# Nanobody variants against gluconate 2-dehydrogenase subunit 3

The target is gluconate 2-dehydrogenase subunit 3 from Alteromonadaceae.

Target sequence: MYRYLLSCLLFISTLTIAQTDAPADQVVTVAGKSFLKSNFEQPAKKDEQDEENNQLRQDIFYFSQVNAFVLRTLVEDYAEHNQITPKPEHVEGFKQAYASAGLSEEKLASLANFNALRFATDKHMYEQLGGRVVFDQGHPKMPIEAYSKLLMTYKQSGRLVFHEQKYESLFWKSLERPDALEIPPQDVKYDSPWWMSVAR

Starting nanobody, numbered sequentially along the chain: EVQLVESGGGLVQPGGSLRLSCAASGFSLHLFTMHWVRQAPGKGLEWIGRISIFGITDYAPSLKSLVTISRDNSKNTLYLQMNSLRAEDTATYYCVRGPLTPFSPDPYHWGQGTTVTVSS

Here is the predicted structure of the unmutated complex.
């Protein structure tokens, strides 16, 4: 994790701004939906006297929010175009497995629906696009190469636009995952989400 | 309601060992990837390592032989064991809860930190 976060931080330095005169508030646009500068949640300050540490925490948190927006929106758009919906039993299973995660009922339901959708979407993307599958936190069979291929298609067709180049550079680097544990192709099976077999 | 409280910091001599604890409340620790991160005075954040929800650990290459991350799910507590401490290990150490997935809008949650000073 830190290696990817540090790599992302090494590329937060100033970048040449693209010639787009998009509204000054836009950070990234995916499939016609935009993440705005006003959408950033602020990190809790831990030490008012350590401005460098507070700035680094903010940079990490901002980058993670941009990445989450891009990848979540991609999943939702792909699922819509391919008529993919989450299975109700996968949604319910997630709620049961994560009942003690310290989440409000609203947030748990939202995450359960999204993660069940993401599982069905990952399955479809891998079947269509193939490629490397890696282990990741909460995403133990992430079809990362299928994601990268799909995201490149969105970029080339104008459906993925970063309005701030520092976030674009960090985003693509975060998908390289050179140190990730790869799942051998014969072990890549999307029969059931991992939380369905782990009771709770 | 989510809280992470680090403890076990203090003054330690070079060559010594120290175990830090991170008590979690408001959530079950084993449902999240947990990280240890440190920051030396005047320096940037340095990732130490993580333990996944499956118990798999991963460490910064420069620290791999010096640290061990573990957890006790019955106590809802994360641990960082550090050995062969040097002056350059002087830092504030943070326990960090990762999001459920890279795609989650859920932010990283940070503890308050515990300070380790390595000095003779």
């Amino acid at each position: 994790m830190y290696r990817y976060l540090l790599s992302c931080l090494l590329f937060i330095s100033t970048l040449t701004i693209a010639q787009t005169d998009a509204p000054a508030d836009q950070v990234v646009t995916v499939a016609g939906k935009s993440f705005l500068k006003s959408n950033f949640e602020q990190p809790a300050k831990k030490d008012e006297q350590d401005e460098e540490n507070n700035q680094l925490r903010q940079d990490i948190f901002y980058f993670s929010q941009v990445n989450a927006f891009v990848l979540r929106t991609l999943v939702e758009d792909y699922a819509e175009h391919n008529q993919i919906t989450p299975k109700p039993e996968h949604v319910e299973g997630f709620k049961q497995a994560y009942a003690s995660a310290g989440l409000s009922e609203e947030k748990l339901a939202s995450l359960a629906n999204f993660n069940a959708l993401r599982f069905a979407t990952d399955k479809h993307m891998y079947e269509q696009l193939g490629g490397r599958v890696v282990f990741d936190q909460g995403h133990p069979k992430m079809p990362i190469e299928a994601y990268s291929k799909l995201l490149m298609t969105y970029k080339q067709s104008g459906r993925l636009v970063f309005h701030e180049q520092k976030y674009e550079s960090l985003f693509w680097k975060s998908l390289e995952r050179p140190d990730a544990l790869e799942i051998p192709p014969q072990d890549v099976k999307y029969d059931s989400p991992w939380w369905m077999s782990v009771a709770r | 309601e989510v809280q992470l409280v680090e403890s076990g910091g203090g003054l330690v001599q070079p060559g010594g060992s120290l175990r830090l604890s991170c008590a979690a409340s408001g959530f079950s620790l084993h449902l999240f990837t947990m990280h240890w991160v440190r920051q030396a005075p005047g320096k940037g954040l340095e990732w130490i390592g993580r333990i996944s929800i499956f118990g798999i650990t991963d460490y910064a290459p420069s620290l791999k032989s010096l640290v061990t991350i573990s957890r006790d799910n019955s106590k809802n507590t994360l641990y960082l064991q550090m050995n062969s401490l040097r002056a350059e290990d002087t830092a504030t150490y943070y326990c960090v809860r990762g999001p459920l997935t890279p795609f989650s809008p859920d932010p990283y949650h940070w503890g308050q930190g515990t300070t380790v000073t390595v000095s003779s």

All structures and binding outcomes described here are computed predictions, not laboratory measurements.

Round 1. The binder receives valine in place of Ile53 in CDR2 and histidine in place of Gly98 in CDR3. Ile53 rests against target Trp194, while Gly98 has no consistent target partner. Predicted binding is reduced, and the starting design remains the template. The variant cannot be placed reliably on the target, so contacts offer no explanation and neither mutation can be singled out.

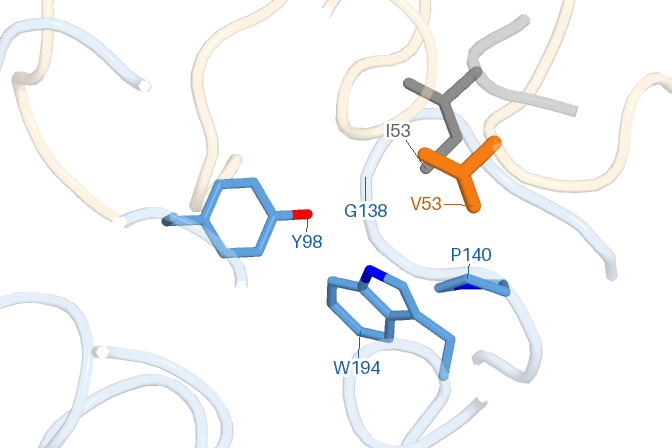
Valine (orange) in place of binder Ile53 (gray), with target Tyr98, Gly138, Pro140 and Trp194 (blue). Here and below, any dashes link polar atoms that lie close in one sampled model; the text follows the consensus of the predictions, so the two can differ.

Round 2. Aspartate is put in place of Ser104, a CDR3 residue that grazes target Ala68 and Leu111. Predicted binding is improved, and the variant becomes the template. Asp104 lightly touches target Ala68 and Lys107. Binder Pro105 settles against Ala68, while binder Asp106 loses its salt bridge to Lys107. A negative charge may suit this site near a lysine, although the direct contacts are slight.

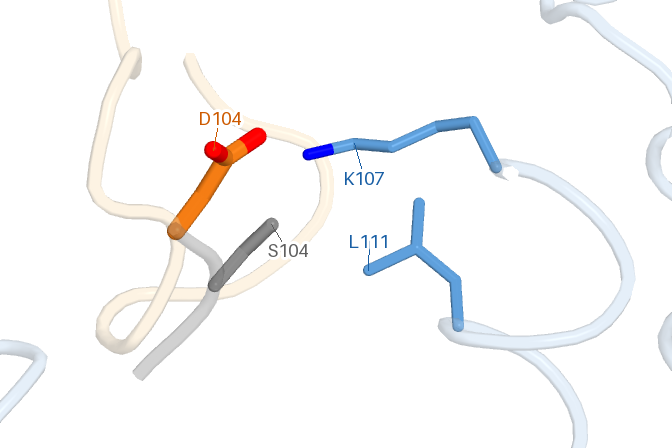
Aspartate in place of binder Ser104, with target Lys107 and Leu111.

Round 3. CDR3 takes valine in place of Phe103, whose ring lies among target Leu71, Arg72, Phe114, Arg118, His139, Met142 and Tyr147. The mutation is predicted to be harmful and is dropped. Valine reaches only Leu71 and Phe114, probably leaving empty much of the pocket that the aromatic ring fills.

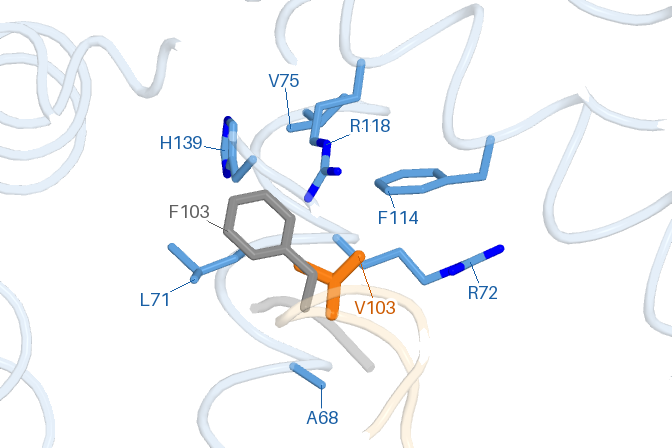
Valine in place of binder Phe103, with target Leu71, Arg72, Phe114, Arg118 and His139.

Round 4. The mutation is aspartate in place of Thr101, which brushes target Asn115, Arg118 and Gly138 from CDR3. Predicted binding is unchanged, so the template keeps threonine. Asp101 forms hydrogen bonds to target Asn115 and His139, but the cost of stripping water from a carboxylate may cancel their benefit.

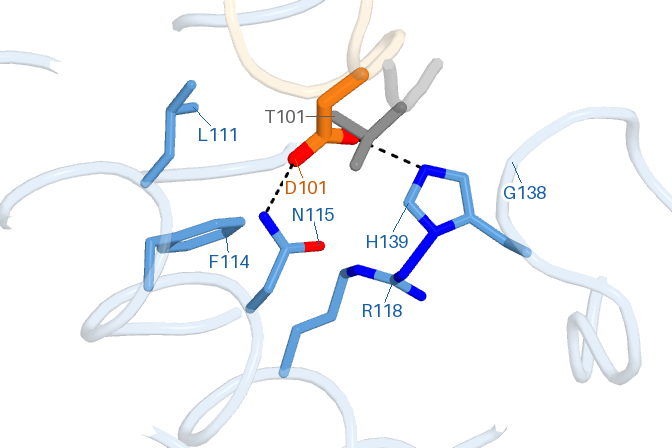
Aspartate in place of binder Thr101, with target Asn115, Arg118, Gly138 and His139.

Round 5. CDR3 receives glycine in place of Pro102 and tyrosine in place of Pro105. Pro102 lies against target Gly138 and His139, and Pro105 against target Gln65 and Ala68. The pair is predicted to be harmless, with no gain, and is not retained. Gly102 makes a main-chain hydrogen bond with Gly138, and Tyr105 adds target Arg72 to the proline's partners. Greater loop flexibility after the loss of both prolines may offset these contacts.

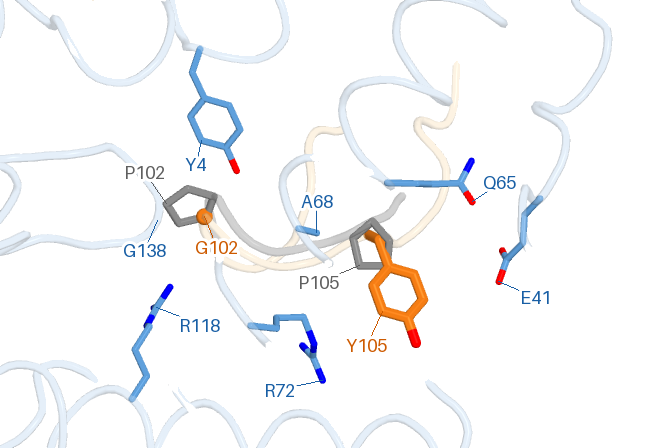
Glycine and tyrosine in place of binder Pro102 and Pro105, with target Gln65, Ala68, Arg72 and Gly138.

Round 6. Histidine is tried in place of Pro105, the CDR3 residue resting on target Gln65 and Ala68. Predicted binding is unchanged, and the template stands. His105 keeps only the Gln65 contact, while binder Asp106 regains its salt bridge to target Lys107. Together with round 5, this suggests that position 105 tolerates quite different rings.

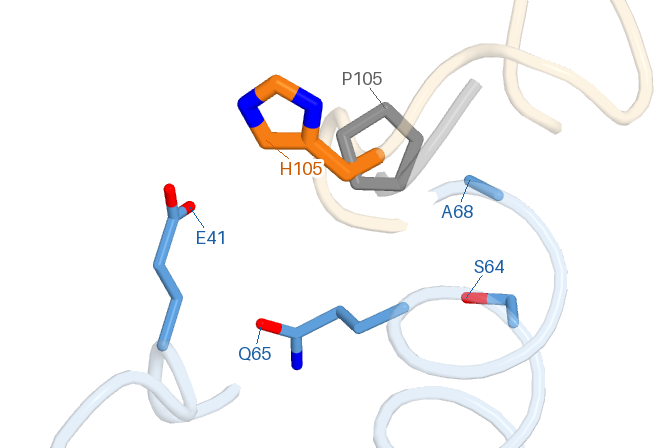
Histidine in place of binder Pro105, with target Glu41, Ser64, Gln65 and Ala68.

Round 7. CDR3 takes isoleucine in place of Asp106 and glutamate in place of Pro107. In the template these residues contact target Phe61 and Ser64, respectively. The pair is predicted to be helpful, and both mutations are carried forward. Ile106 skims target Phe61, Leu103, Lys107 and Leu111. Glu107 lies along target Pro43, Ala44 and Phe61 and hydrogen-bonds to the Ala44 backbone. The gain could come from this hold on a target loop, from isoleucine suiting largely nonpolar surroundings, or from both.

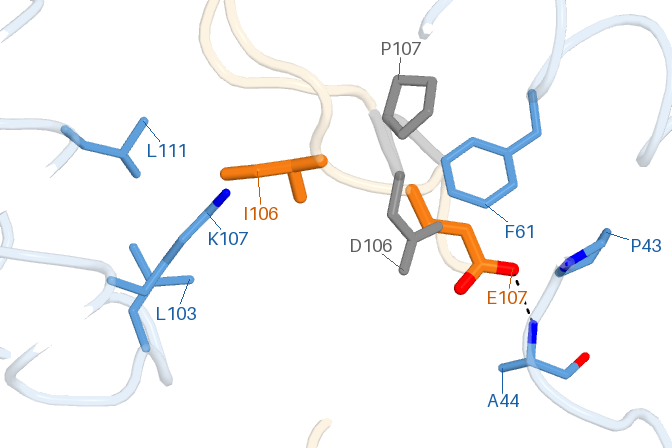
Isoleucine and glutamate in place of binder Asp106 and Pro107, with the old binder overlaid on the new pose beside target Pro43, Ala44, Phe61, Leu103, Lys107 and Leu111.

Round 8. The binder receives alanine in place of Gly26 in CDR1 and aspartate in place of Ser52 in CDR2. Gly26 grazes target Ala101 and Gly102, and Ser52 sits against target Phe135. Predicted binding is reduced, and both mutations are discarded. Ala26 retains a faint contact with Gly102, while Asp52 meets target Gln137 instead of Phe135. A charge may be unwelcome beside that aromatic ring, or CDR1 may need glycine's backbone freedom; the round does not separate the two.

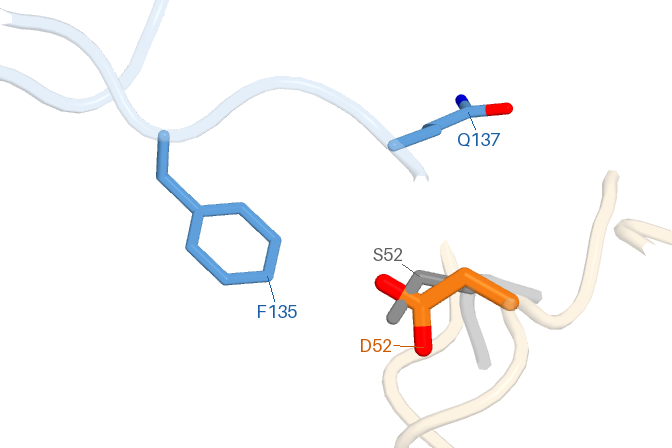
Aspartate in place of binder Ser52, with target Phe135 and Gln137.

Round 9. Phenylalanine is put in place of Leu31, a CDR1 residue nestled against target Tyr98, Ser100 and Ala101. The change is predicted to be harmful, so leucine stays. The ring keeps those partners and adds target Ala97, but binder Phe27 leaves Ala101 and the hydrogen bonding of binder Ser28 to Ser100 is rearranged and partly lost. The extra bulk probably nudges CDR1 out of position on the target loop.

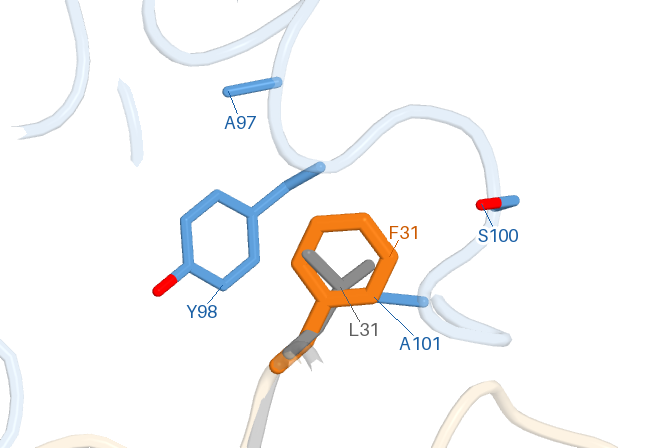
Phenylalanine in place of binder Leu31, with target Ala97, Tyr98, Ser100 and Ala101.

Round 10. CDR3 takes serine in place of Asp104, which in this template forms a salt bridge with target Arg72 and contacts target Leu111. Predicted binding is reduced, and aspartate is kept. Serine only brushes target Ser64, Ala68, Arg72 and Leu111. The result agrees with round 2 and suggests that a carboxylate is valuable near the target's basic side chains.

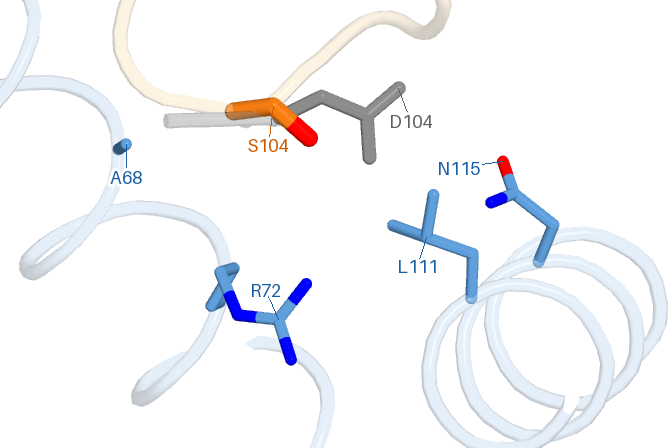
Serine in place of binder Asp104, with target Ala68, Arg72, Leu111 and Asn115.

Round 11. The mutations are phenylalanine in place of Ser28 in CDR1 and proline in place of Glu107 in CDR3. Ser28 hydrogen-bonds to target Ser100 through both backbone and side chain, and Glu107 engages target Pro43, Ala44 and Phe61. Together they are predicted to be harmful, and the template stands. Phe28 rests on Ser100 and keeps only the backbone bond, while Pro107 retains only Phe61. Lost side-chain hydrogen bonds at either site could account for the decline.

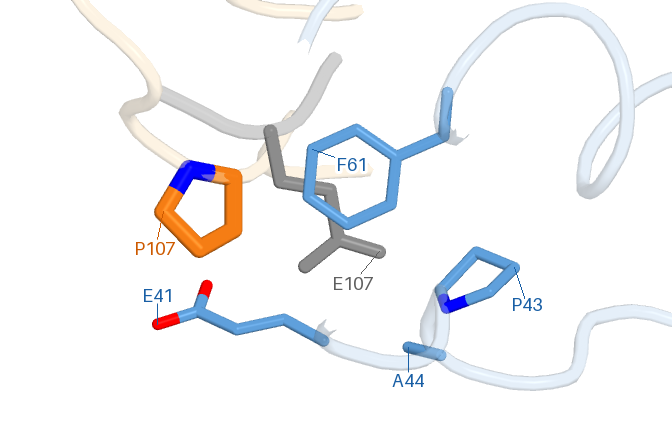
Proline in place of binder Glu107, with target Glu41, Pro43, Ala44 and Phe61.

Round 12. Tyrosine is tried in place of Thr101, the CDR3 residue now lying against target Gly138. Predicted binding is sharply reduced, and the mutation is dropped. Tyr101 contacts target Asn115, Arg118 and Gly138, but the backbone of binder Phe103 loses a hydrogen bond to target Arg72. The large ring may crowd the edge of the Phe103 pocket.

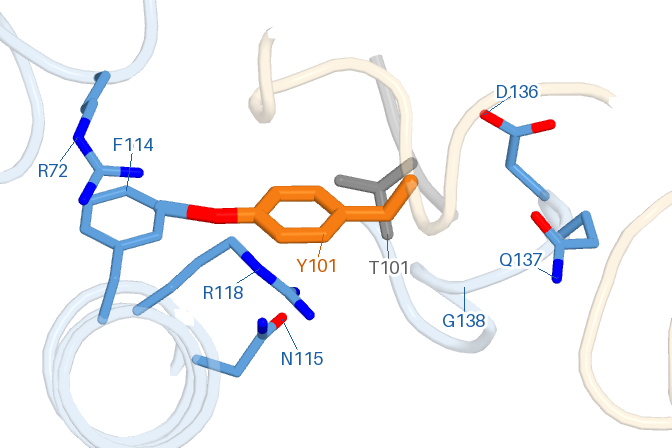
Tyrosine in place of binder Thr101, with target Arg72, Asn115, Arg118 and Gly138.

Round 13. CDR1 receives proline in place of Thr33, which contacts target Gln137. The mutation is predicted to be helpful and joins the template. Pro33 has no persistent target contact in this model, but binder Leu100 gains target Phe94 and Trp194, and binder Ser52 shifts from target Phe135 to Gln137. The benefit is probably indirect, perhaps through better seating of the neighbouring loops.

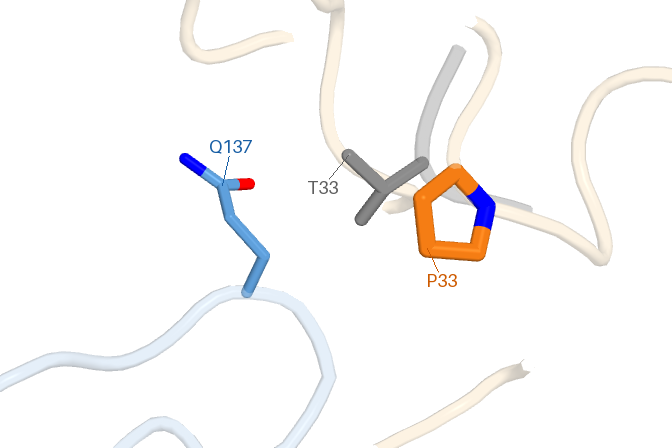
Proline in place of binder Thr33, with target Gln137.

Round 14. Glutamine is put in place of Thr101 in CDR3, where threonine now hydrogen-bonds to target Arg118 and touches target Gly138. The change is predicted to be very harmful, and threonine stays. No dependable model of the complex emerges, so new contacts cannot be described. Since aspartate is tolerated and tyrosine is not, the site may have room only for a short side chain.

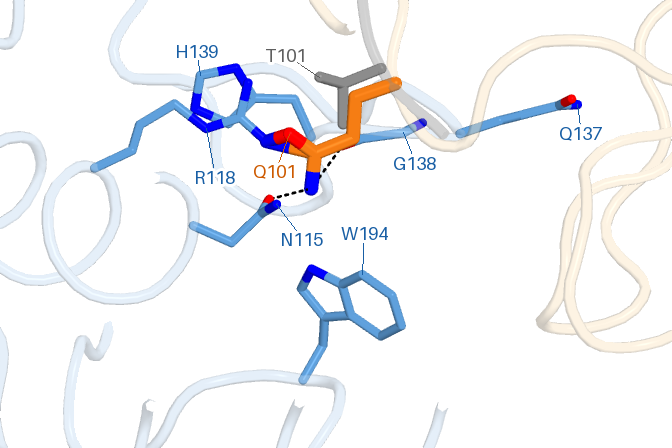
Glutamine in place of binder Thr101, with target Asn115, Arg118, Gly138 and His139.

Round 15. CDR3 takes proline in place of Tyr108, which leans on target Ile60. Predicted binding is improved, and the variant becomes the template. Pro108 only grazes target Phe61, so contacts do not explain the gain. Proline may stiffen the end of the loop in a suitable shape.

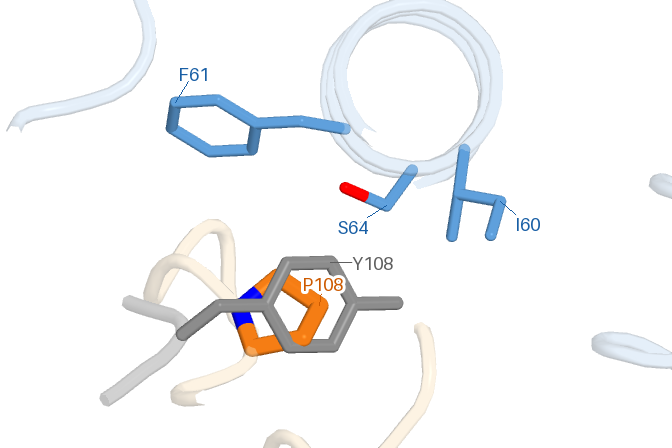
Proline in place of binder Tyr108, with target Ile60, Phe61 and Ser64.

The best design overall is the round 15 variant, which differs from the start by Pro33, Asp104, Ile106, Glu107 and Pro108. Its predicted binding is greatly improved over that of the starting nanobody, and its interface is modelled with confidence.

Final sequence: EVQLVESGGGLVQPGGSLRLSCAASGFSLHLFPMHWVRQAPGKGLEWIGRISIFGITDYAPSLKSLVTISRDNSKNTLYLQMNSLRAEDTATYYCVRGPLTPFDPIEPHWGQGTTVTVSS

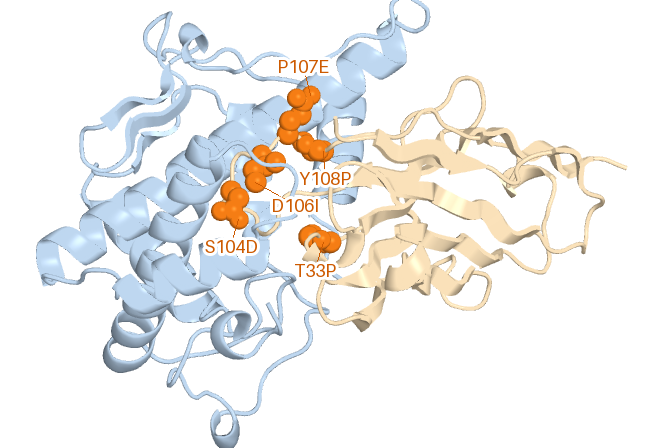
The final complex, with the target in pale blue, the binder in pale orange and the side chains that differ from the start as orange spheres.

The predictions favor a binder anchored by CDR3, with a large aromatic side chain at position 103 filling the pocket lined by target Leu71, Val75, Phe114, Arg118, His139, Met142 and Tyr147. Beside it, they favor an acidic residue at 104 facing target Arg72 and a short polar residue at 101. Binder Ile106 and Glu107 are favored as a pair, the first against target Leu103 and Leu111 and the second bonded to the backbone of target Ala44. Prolines at binder positions 33 and 108 appear to help through loop shape, while position 105 is permissive.

In the final model, binder Ser28 and Leu31 hold the target segment from Tyr98 to Ala101, where a small hydrogen-bonding residue and a medium aliphatic one seem to fit. Hydrophobic binder residues Ile53, Phe54 and Leu100 gather around target Trp194. Framework residues Gln39, Leu45 and Trp110 meet the target helix spanning Asn53 to Ile60, although their contribution is untested.

The predictions disfavor shrinking binder Phe103, removing the charge at 104, enlarging Leu31 and, most strongly, placing a long or bulky side chain at 101. They also disfavor the binder combinations Val53 with His98, Ala26 with Asp52, and Phe28 with Pro107, each tested only as a pair.